# Mutations in a minibinder against UPF0367 protein CBM981_3131

The target is UPF0367 protein CBM981_3131 from Synechococcales.

Target sequence: MGANPVAAMYIVELSLKLSPMPVAVQRKELTDAQSLYATVRQALEGEGPKVLELTCEKEADKKVSLLTSEVVAVQMYEKSASASSGKRPGFSFDS

Starting binder: GEIVTYLLKEFADRNRPRFEAHVRAARRAGFPARLVGHVPRVRYASEEGDERYRRAFRRLLAELLAQ

The two are predicted to dock like this:
Amino acid sequence: MGANPVAAMYIVELSLKLSPMPVAVQRKELTDAQSLYATVRQALEGEGPKVLELTCEKEADKKVSLLTSEVVAVQMYEKSASASSGKRPGFSFDS
Amino acid sequence: GEIVTYLLKEFADRNRPRFEAHVRAARRAGFPARLVGHVPRVRYASEEGDERYRRAFRRLLAELLAQ
Repeated sequence: MGANPVAAMYIVELSLKLSPMPVAVQRKELTDAQSLYATVRQALEGEGPKVLELTCEKEADKKVSLLTSEVVAVQMYEKSASASSGKRPGFSFDS
Repeated sequence: GEIVTYLLKEFADRNRPRFEAHVRAARRAGFPARLVGHVPRVRYASEEGDERYRRAFRRLLAELLAQ
């Protein structure tokens, strides 16, 4: 059974009030992503720091500091490493 | 995959009619859609469905914030 989980990554993505570009960071472990998600949600509910410092496990040198008041939403989801490379984006013409 | 979302409460409350309209529009286009808590969630029929949802959600947020 030594099956390693495929290199799935968990994304915590913050949508911002004054920027159209969200800020997203990755975590290898679900529990780490859940902890970050909970920290951000708690801050948005008024129970947390006024400044969020975000790091990314995929990009160890990346650090982003945000005012909590800049954040309007936080999402957490899993991203499969192979899904984005194997599917063609222009296939769907549905609307 | 599963997407877990929290939206700032005051923003969600202020914009609830637009979130409900977004859900209705998606349903008219044939996609299952509902509010999950106060967040519109649309299920698109493909492996890229979650990515399509995230793009549509970000576009909706950007439109609401640009006022």

Nothing here is measured: all structures and effects on binding are computed predictions.

1. Q: The starting binder is our baseline. Its Phe11, in the first helix, rests on target Val72, and its Leu65, in the second, on target Lys17. How do Phe11→Ile and Leu65→Ile together affect affinity?
A: Predicted affinity decreases sharply. The variant cannot be placed reliably on the target, so its contacts are unknown, and neither mutation can be blamed alone.

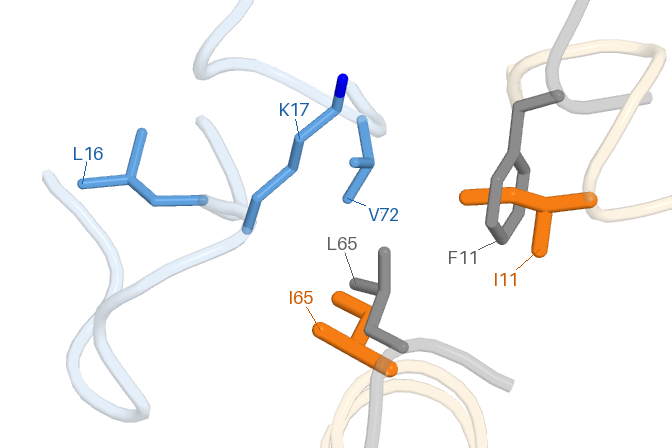
Phe11→Ile and Leu65→Ile, with old side chains gray, new ones orange, and target Leu16, Lys17 and Val72 blue. The close-ups each come from a single predicted structure, whose polar contacts are dashed; the description keeps to bonds found in a majority of the models.

2. Q: Binder Phe11 touches target Val72, while binder Phe57, in the second helix, lies against target Gln75. With Phe11→Ala and Phe57→Asp, is binding tightened or loosened?
A: Greatly loosened, by the look of the prediction, which yields no trustworthy complex. Trading two aromatic rings for a methyl group and a charge may strip away hydrophobic packing.

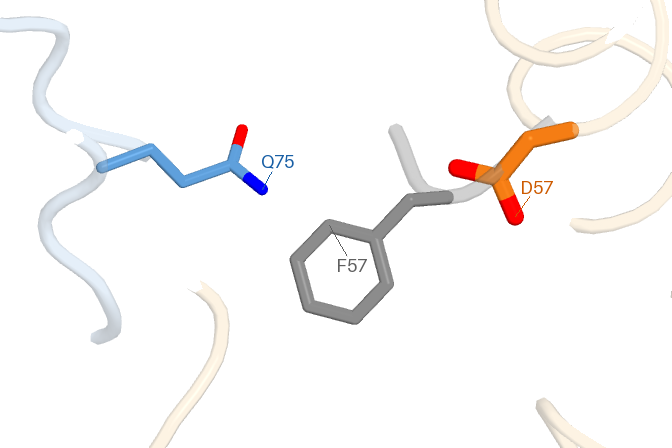
Phe57→Asp laid onto the baseline pose beside target Gln75.

3. Q: Binder Leu8, in a loop, nestles against target Leu44 and Val72 and shares a backbone hydrogen bond with the latter. Does Leu8→Tyr leave binding unchanged?
A: No, predicted binding goes down, and the binder's placement becomes uncertain. A rigid aromatic ring may be too bulky for this spot.

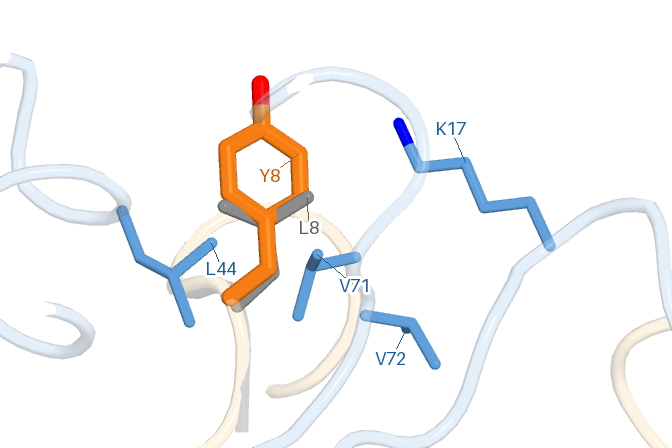
Leu8→Tyr among target Lys17, Leu44, Val71 and Val72.

4. Q: In the binder's second helix, Leu61 grazes target Ser15, Val72 and Ala73, and Leu65 meets target Lys17. Evaluate Leu61→Trp with Leu65→Val: better binder, worse binder, or equivalent?
A: A far worse binder is predicted, with no dependable pose. Tryptophan might crowd the interface, and valine suits helices less well than leucine, but their effects cannot be separated.

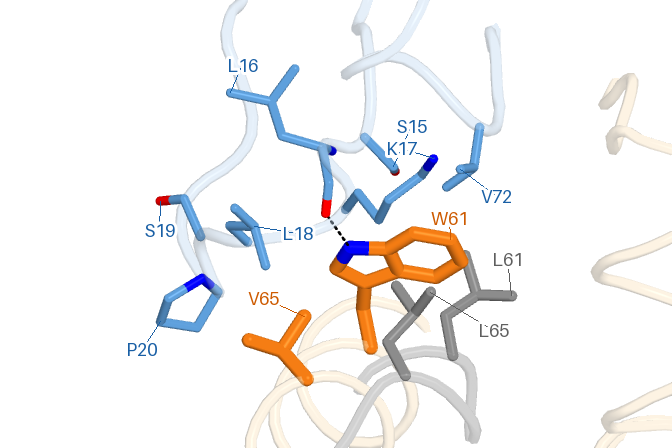
Leu61→Trp and Leu65→Val near target Ser15 through Pro20 and Val72.

5. Q: Binder Asp50, in the second helix, has no lasting contact with the target. Would Asp50→Leu tighten or loosen the grip?
A: Tighten it greatly, the model predicts. Leu50 settles against target Tyr77, whose ring probably suits a hydrophobic neighbour better than a carboxylate that prefers water. Binder Tyr44 and Arg58 gain hydrogen bonds to the backbones of target Glu78 and Pro20, respectively. The salt bridge to target Glu13 passes from binder Arg58 to Arg54, and binder Val4 loses its packing against target Tyr37. This variant becomes the baseline.

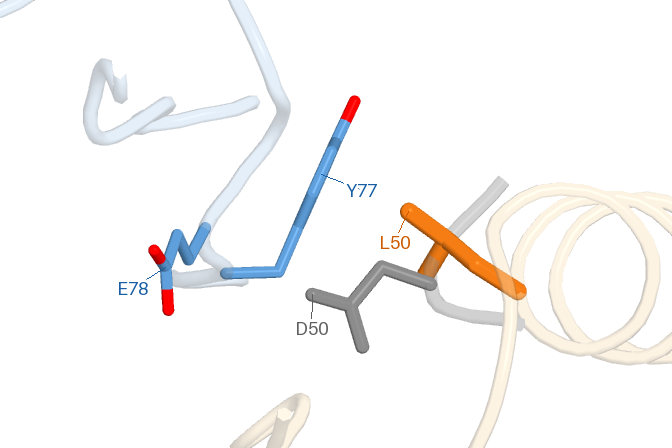
Asp50→Leu beside target Tyr77 and Glu78, with the old binder laid onto the new pose.

6. Q: Binder Val39, in the third strand, brushes target Tyr37 and Arg41. What does Val39→Thr do to affinity?
A: There is no discernible effect on predicted affinity. Thr39 holds no regular target contact, though binder Tyr6 gains a backbone hydrogen bond to target Tyr37. This peripheral position seems to accept a polar side chain of similar size. The baseline keeps valine.

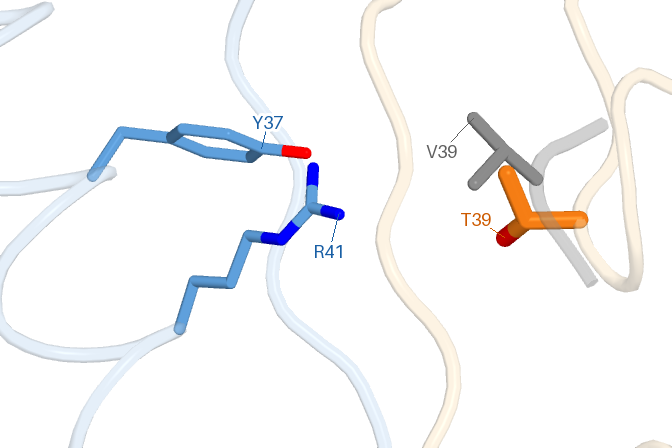
Val39→Thr beside target Tyr37 and Arg41.

7. Q: Binder Tyr44, in the third strand, hydrogen-bonds to the backbone of target Glu78. Binder Arg58, in the second helix, lies on target Pro22 and hydrogen-bonds to target Ser15 and the Pro20 backbone. With Tyr44→Arg and Arg58→Lys, is binding tightened or loosened?
A: Much loosened, as modelled. Arg44 finds no steady partner. Lys58 stays on target Pro22, now making a salt bridge to target Glu13 and a hydrogen bond to target Gln75. Binder Val4 and Leu61 also gain packing, yet these additions apparently cannot replace what the original pair supplies.

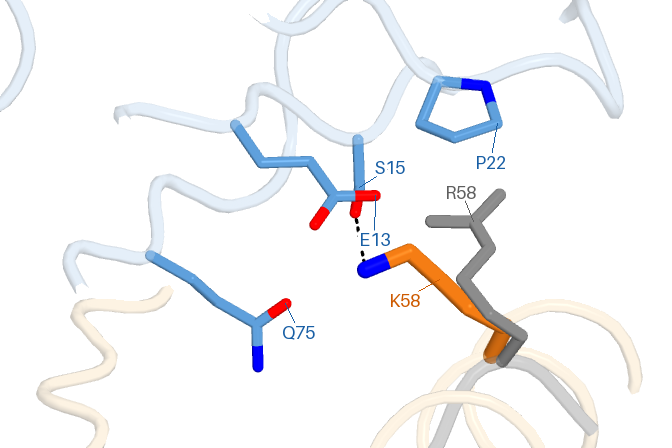
Arg58→Lys among target Glu13, Ser15, Pro22 and Gln75, with the old binder laid onto the new pose.

8. Q: Binder Ser46 sits in a loop without consistently touching the target. Does Ser46→Trp leave binding unchanged?
A: No, computed binding goes down. Trp46 makes no persistent contact either, so the contacts do not explain the loss.

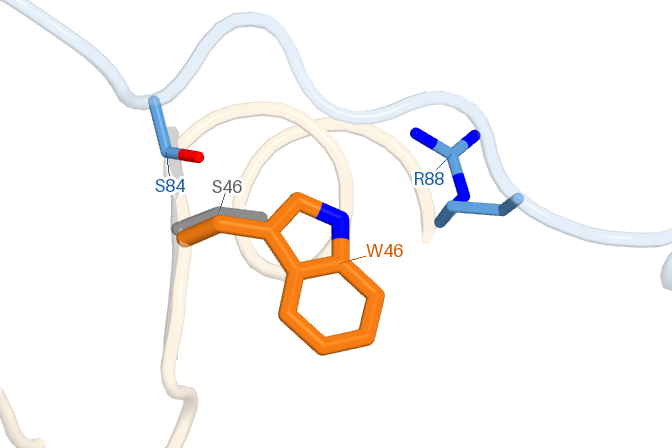
Ser46→Trp with target Ser84 and Arg88, the old binder laid onto the new pose.

9. Q: Return to binder Phe11, resting on target Val72. Evaluate Phe11→Ile alone: better binder, worse binder, or equivalent?
A: Equivalent in the prediction, so Phe11 stays. Ile11 still meets target Val72, suggesting that a smaller hydrophobic group suffices. Binder Phe57 and Leu61 gain contact with target Ala73 and Val72, respectively, while binder Leu65 leaves target Lys17. Suspicion for trial 1 now falls on Leu65→Ile, although the baselines differ.

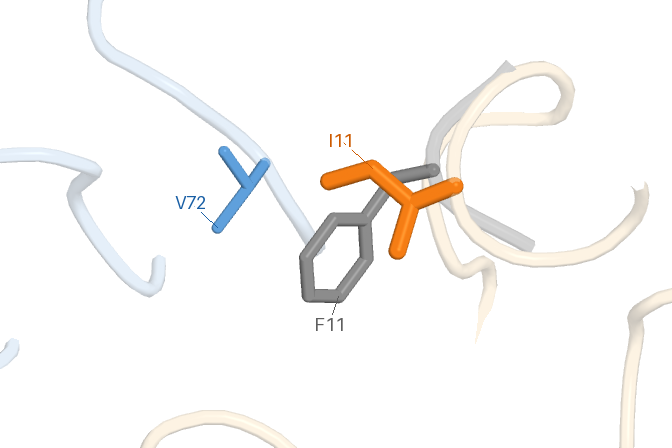
Phe11→Ile beside target Val72.

10. Q: Binder Pro32 occupies a loop and has no stable partner on the target. Would Pro32→Phe tighten or loosen the grip?
A: Loosen it severely, according to the model, which offers no reliable arrangement of the two chains. Proline restricts the backbone, so it may matter by shaping the binder's own loop.

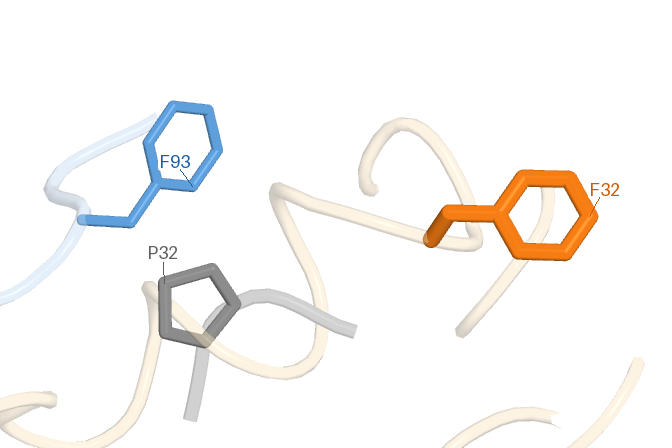
Pro32→Phe laid onto the baseline pose, with target Phe93.

11. Q: Binder Lys9, at the start of the first helix, makes no sustained target contact, and binder Val39 skims target Tyr37 and Arg41. How do Lys9→Pro and Val39→Thr affect affinity?
A: Predicted affinity increases. Pro9 lightly touches target Leu44, and Thr39 skims the same residues as valine. Since Val39→Thr alone makes little difference, proline probably drives the gain, by itself or together with threonine. It often suits a helix's first turn and may steady the neighbouring binding strand. Both mutations join Leu50 in the baseline.

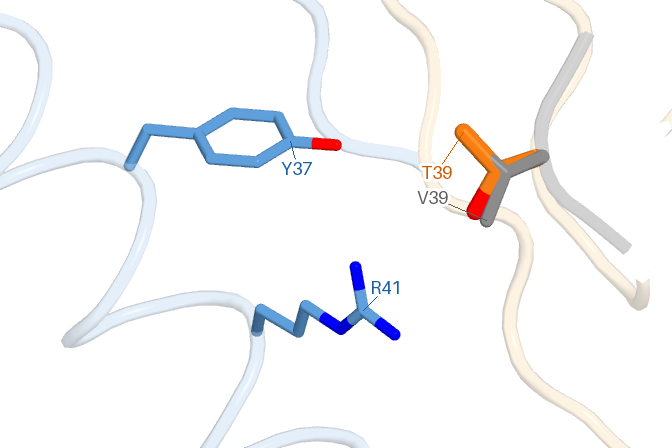
Val39→Thr with target Tyr37 and Arg41.

12. Q: Binder Leu7, in the first strand, makes only glancing contact with target Val72 and Ala73. With Leu7→Glu, is binding tightened or loosened?
A: Loosened a great deal, judging by the prediction, and no clear pose emerges. A charge may be costly beside these nonpolar residues, or leucine may support the binder's own fold.

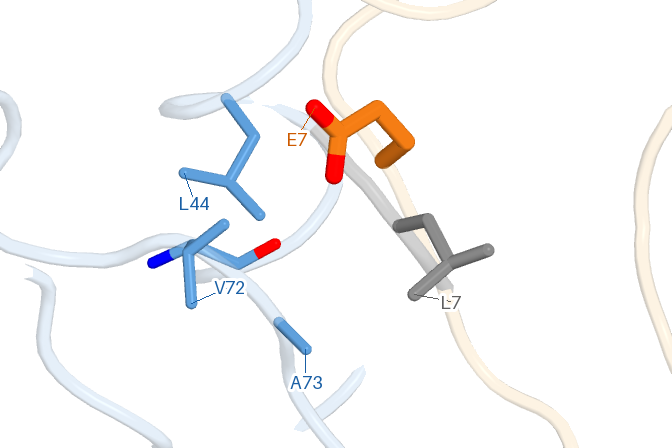
Leu7→Glu laid onto the baseline pose near target Leu44, Val72 and Ala73.

13. Q: Binder Leu50 leans on target Tyr77, and binder Leu65 on target Lys17. Do Leu50→Ile and Leu65→Glu leave binding unchanged?
A: No, predicted binding drops steeply. Both replacements keep those partners, but Glu65 forms no salt bridge with the lysine. Binder Tyr44 loses its hydrogen bond to target Glu78, while binder Arg58 gains one to target Ser15. Altered branching or reduced hydrophobicity could seat the helix less well; either mutation might be responsible.

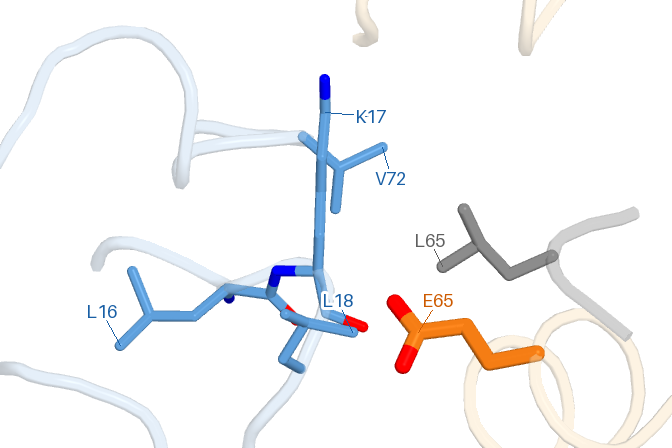
Leu65→Glu near target Leu16, Lys17, Leu18 and Val72.

14. Q: Binder Glu2, in the first strand, just reaches target Met76, Tyr77 and Glu78, and binder Phe57 lies against target Gln75. Evaluate Glu2→Trp with Phe57→Tyr: better binder, worse binder, or equivalent?
A: A much worse binder, as computed. The new residues have the same neighbours, but binder Thr5 no longer packs against target Gln75. Added bulk may disturb the fit there, though the contacts alone hardly explain so large a loss.

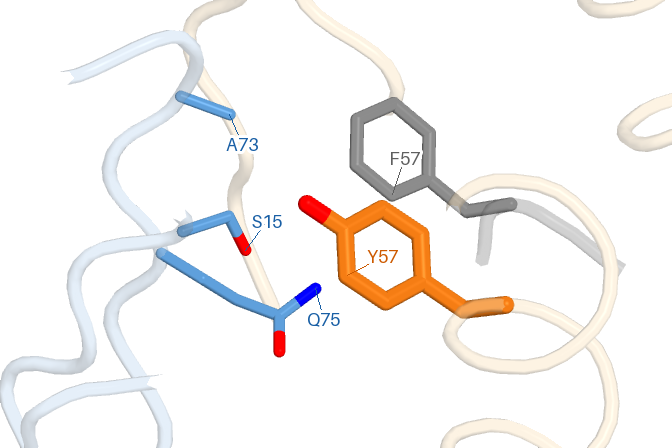
Phe57→Tyr beside target Ser15, Ala73 and Gln75.

15. Q: In the second helix, binder Glu47 forms a salt bridge with target Lys79. Binder Arg54 forms another with target Glu13, and both touches and hydrogen-bonds to target Tyr77. Would Glu47→Tyr and Arg54→Tyr tighten or loosen the grip?
A: Loosen it greatly, in the model, and the pose shifts. Tyr47 hydrogen-bonds to the backbone of target Ser80 and contacts target Ser80, Lys87 and Pro89. Tyr54 touches and hydrogen-bonds to target Glu13. These neutral rings seem poor substitutes for the paired charges and the arginine's hold on target Tyr77.

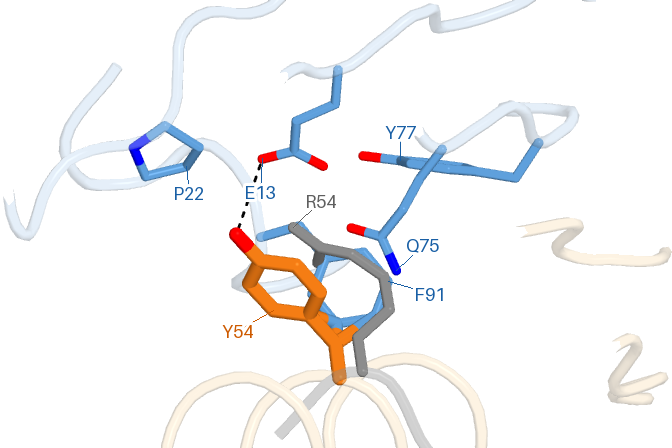
Arg54→Tyr among target Glu13, Pro22, Gln75, Tyr77 and Phe91.

16. Q: Binder Leu8 sits against target Leu44 and Val72, bonding to the latter backbone to backbone. What does Leu8→Met do to affinity?
A: Nothing discernible is predicted. Met8 keeps both interactions with target Val72 and trades target Leu44 for Lys17, perhaps because its flexible chain adapts easily. Binder Ala29 and Phe31 also meet target Phe93, without evident benefit. The baseline stands.

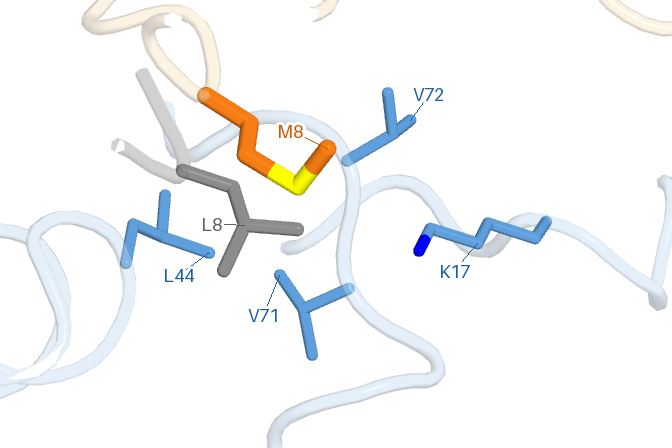
Leu8→Met among target Lys17, Leu44, Val71 and Val72.

17. Q: Take the same binder Leu8, against target Leu44 and Val72. With Leu8→Ala, is binding tightened or loosened?
A: Seemingly neither, in the prediction, so leucine stays. Ala8 retains the packing and backbone hydrogen bond with target Val72, while binder Pro9 now rests on target Leu44. Proline may be compensating, and the backbone bond may matter more than side-chain length.

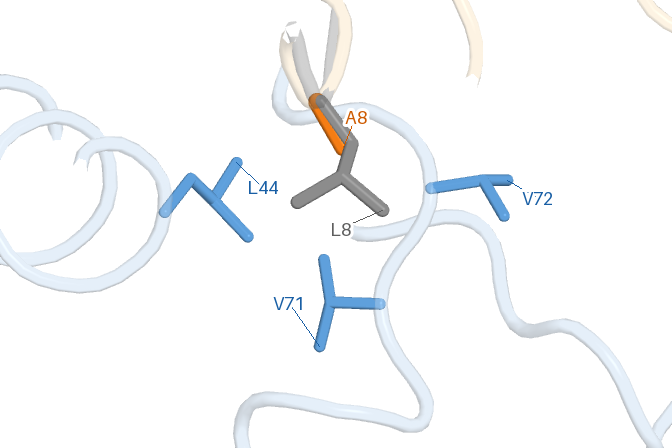
Leu8→Ala near target Leu44, Val71 and Val72, with the old binder laid onto the new pose.

The best design in the series carries Lys9→Pro, Val39→Thr and Asp50→Leu. It is predicted to bind far better than the start, through a confidently modelled interface.

Final binder: GEIVTYLLPEFADRNRPRFEAHVRAARRAGFPARLVGHTPRVRYASEEGLERYRRAFRRLLAELLAQ

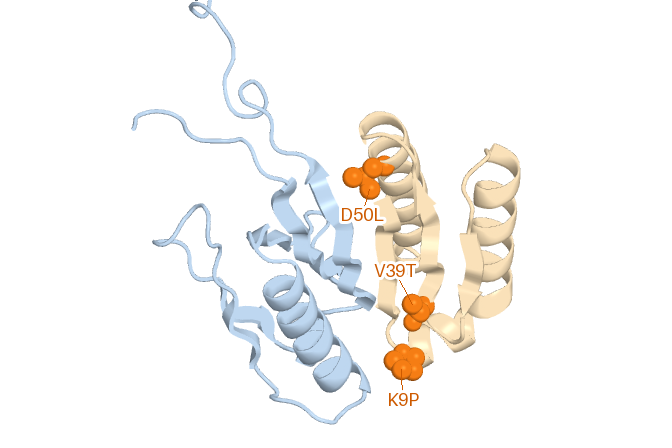
The final complex, with the target pale blue, the binder pale orange, and side chains differing from the start as orange spheres.

What does this target want from a binder? The predictions favor a strand and adjoining loop in which binder Val4, Tyr6 and Leu8 pair through their backbones with target Met76, Val74 and Val72. Binder Tyr6 also lies against the target helix from Tyr37 to Glu45, and binder Ile3 and Thr5 meet target Gln75, though no trial varies these three. Binder position 8 accepts leucine, methionine or alanine, position 11 accepts phenylalanine or isoleucine, and proline appears helpful at 9.

Along the binder's second helix, the clearest predicted preference is leucine over aspartate at 50, against target Tyr77. Paired mutations suggest, less directly, keeping charged Glu47 and Arg54 opposite target Lys79 and Glu13, hydrophobic Phe57 and Leu65 against target Gln75 and Lys17, and Arg58 and the third strand's Tyr44 for hydrogen bonds to the target backbone.

The predictions disfavor glutamate at binder position 7 and large aromatic side chains at 8, 32 and 46. Having little contact with the target does not make a position free to change.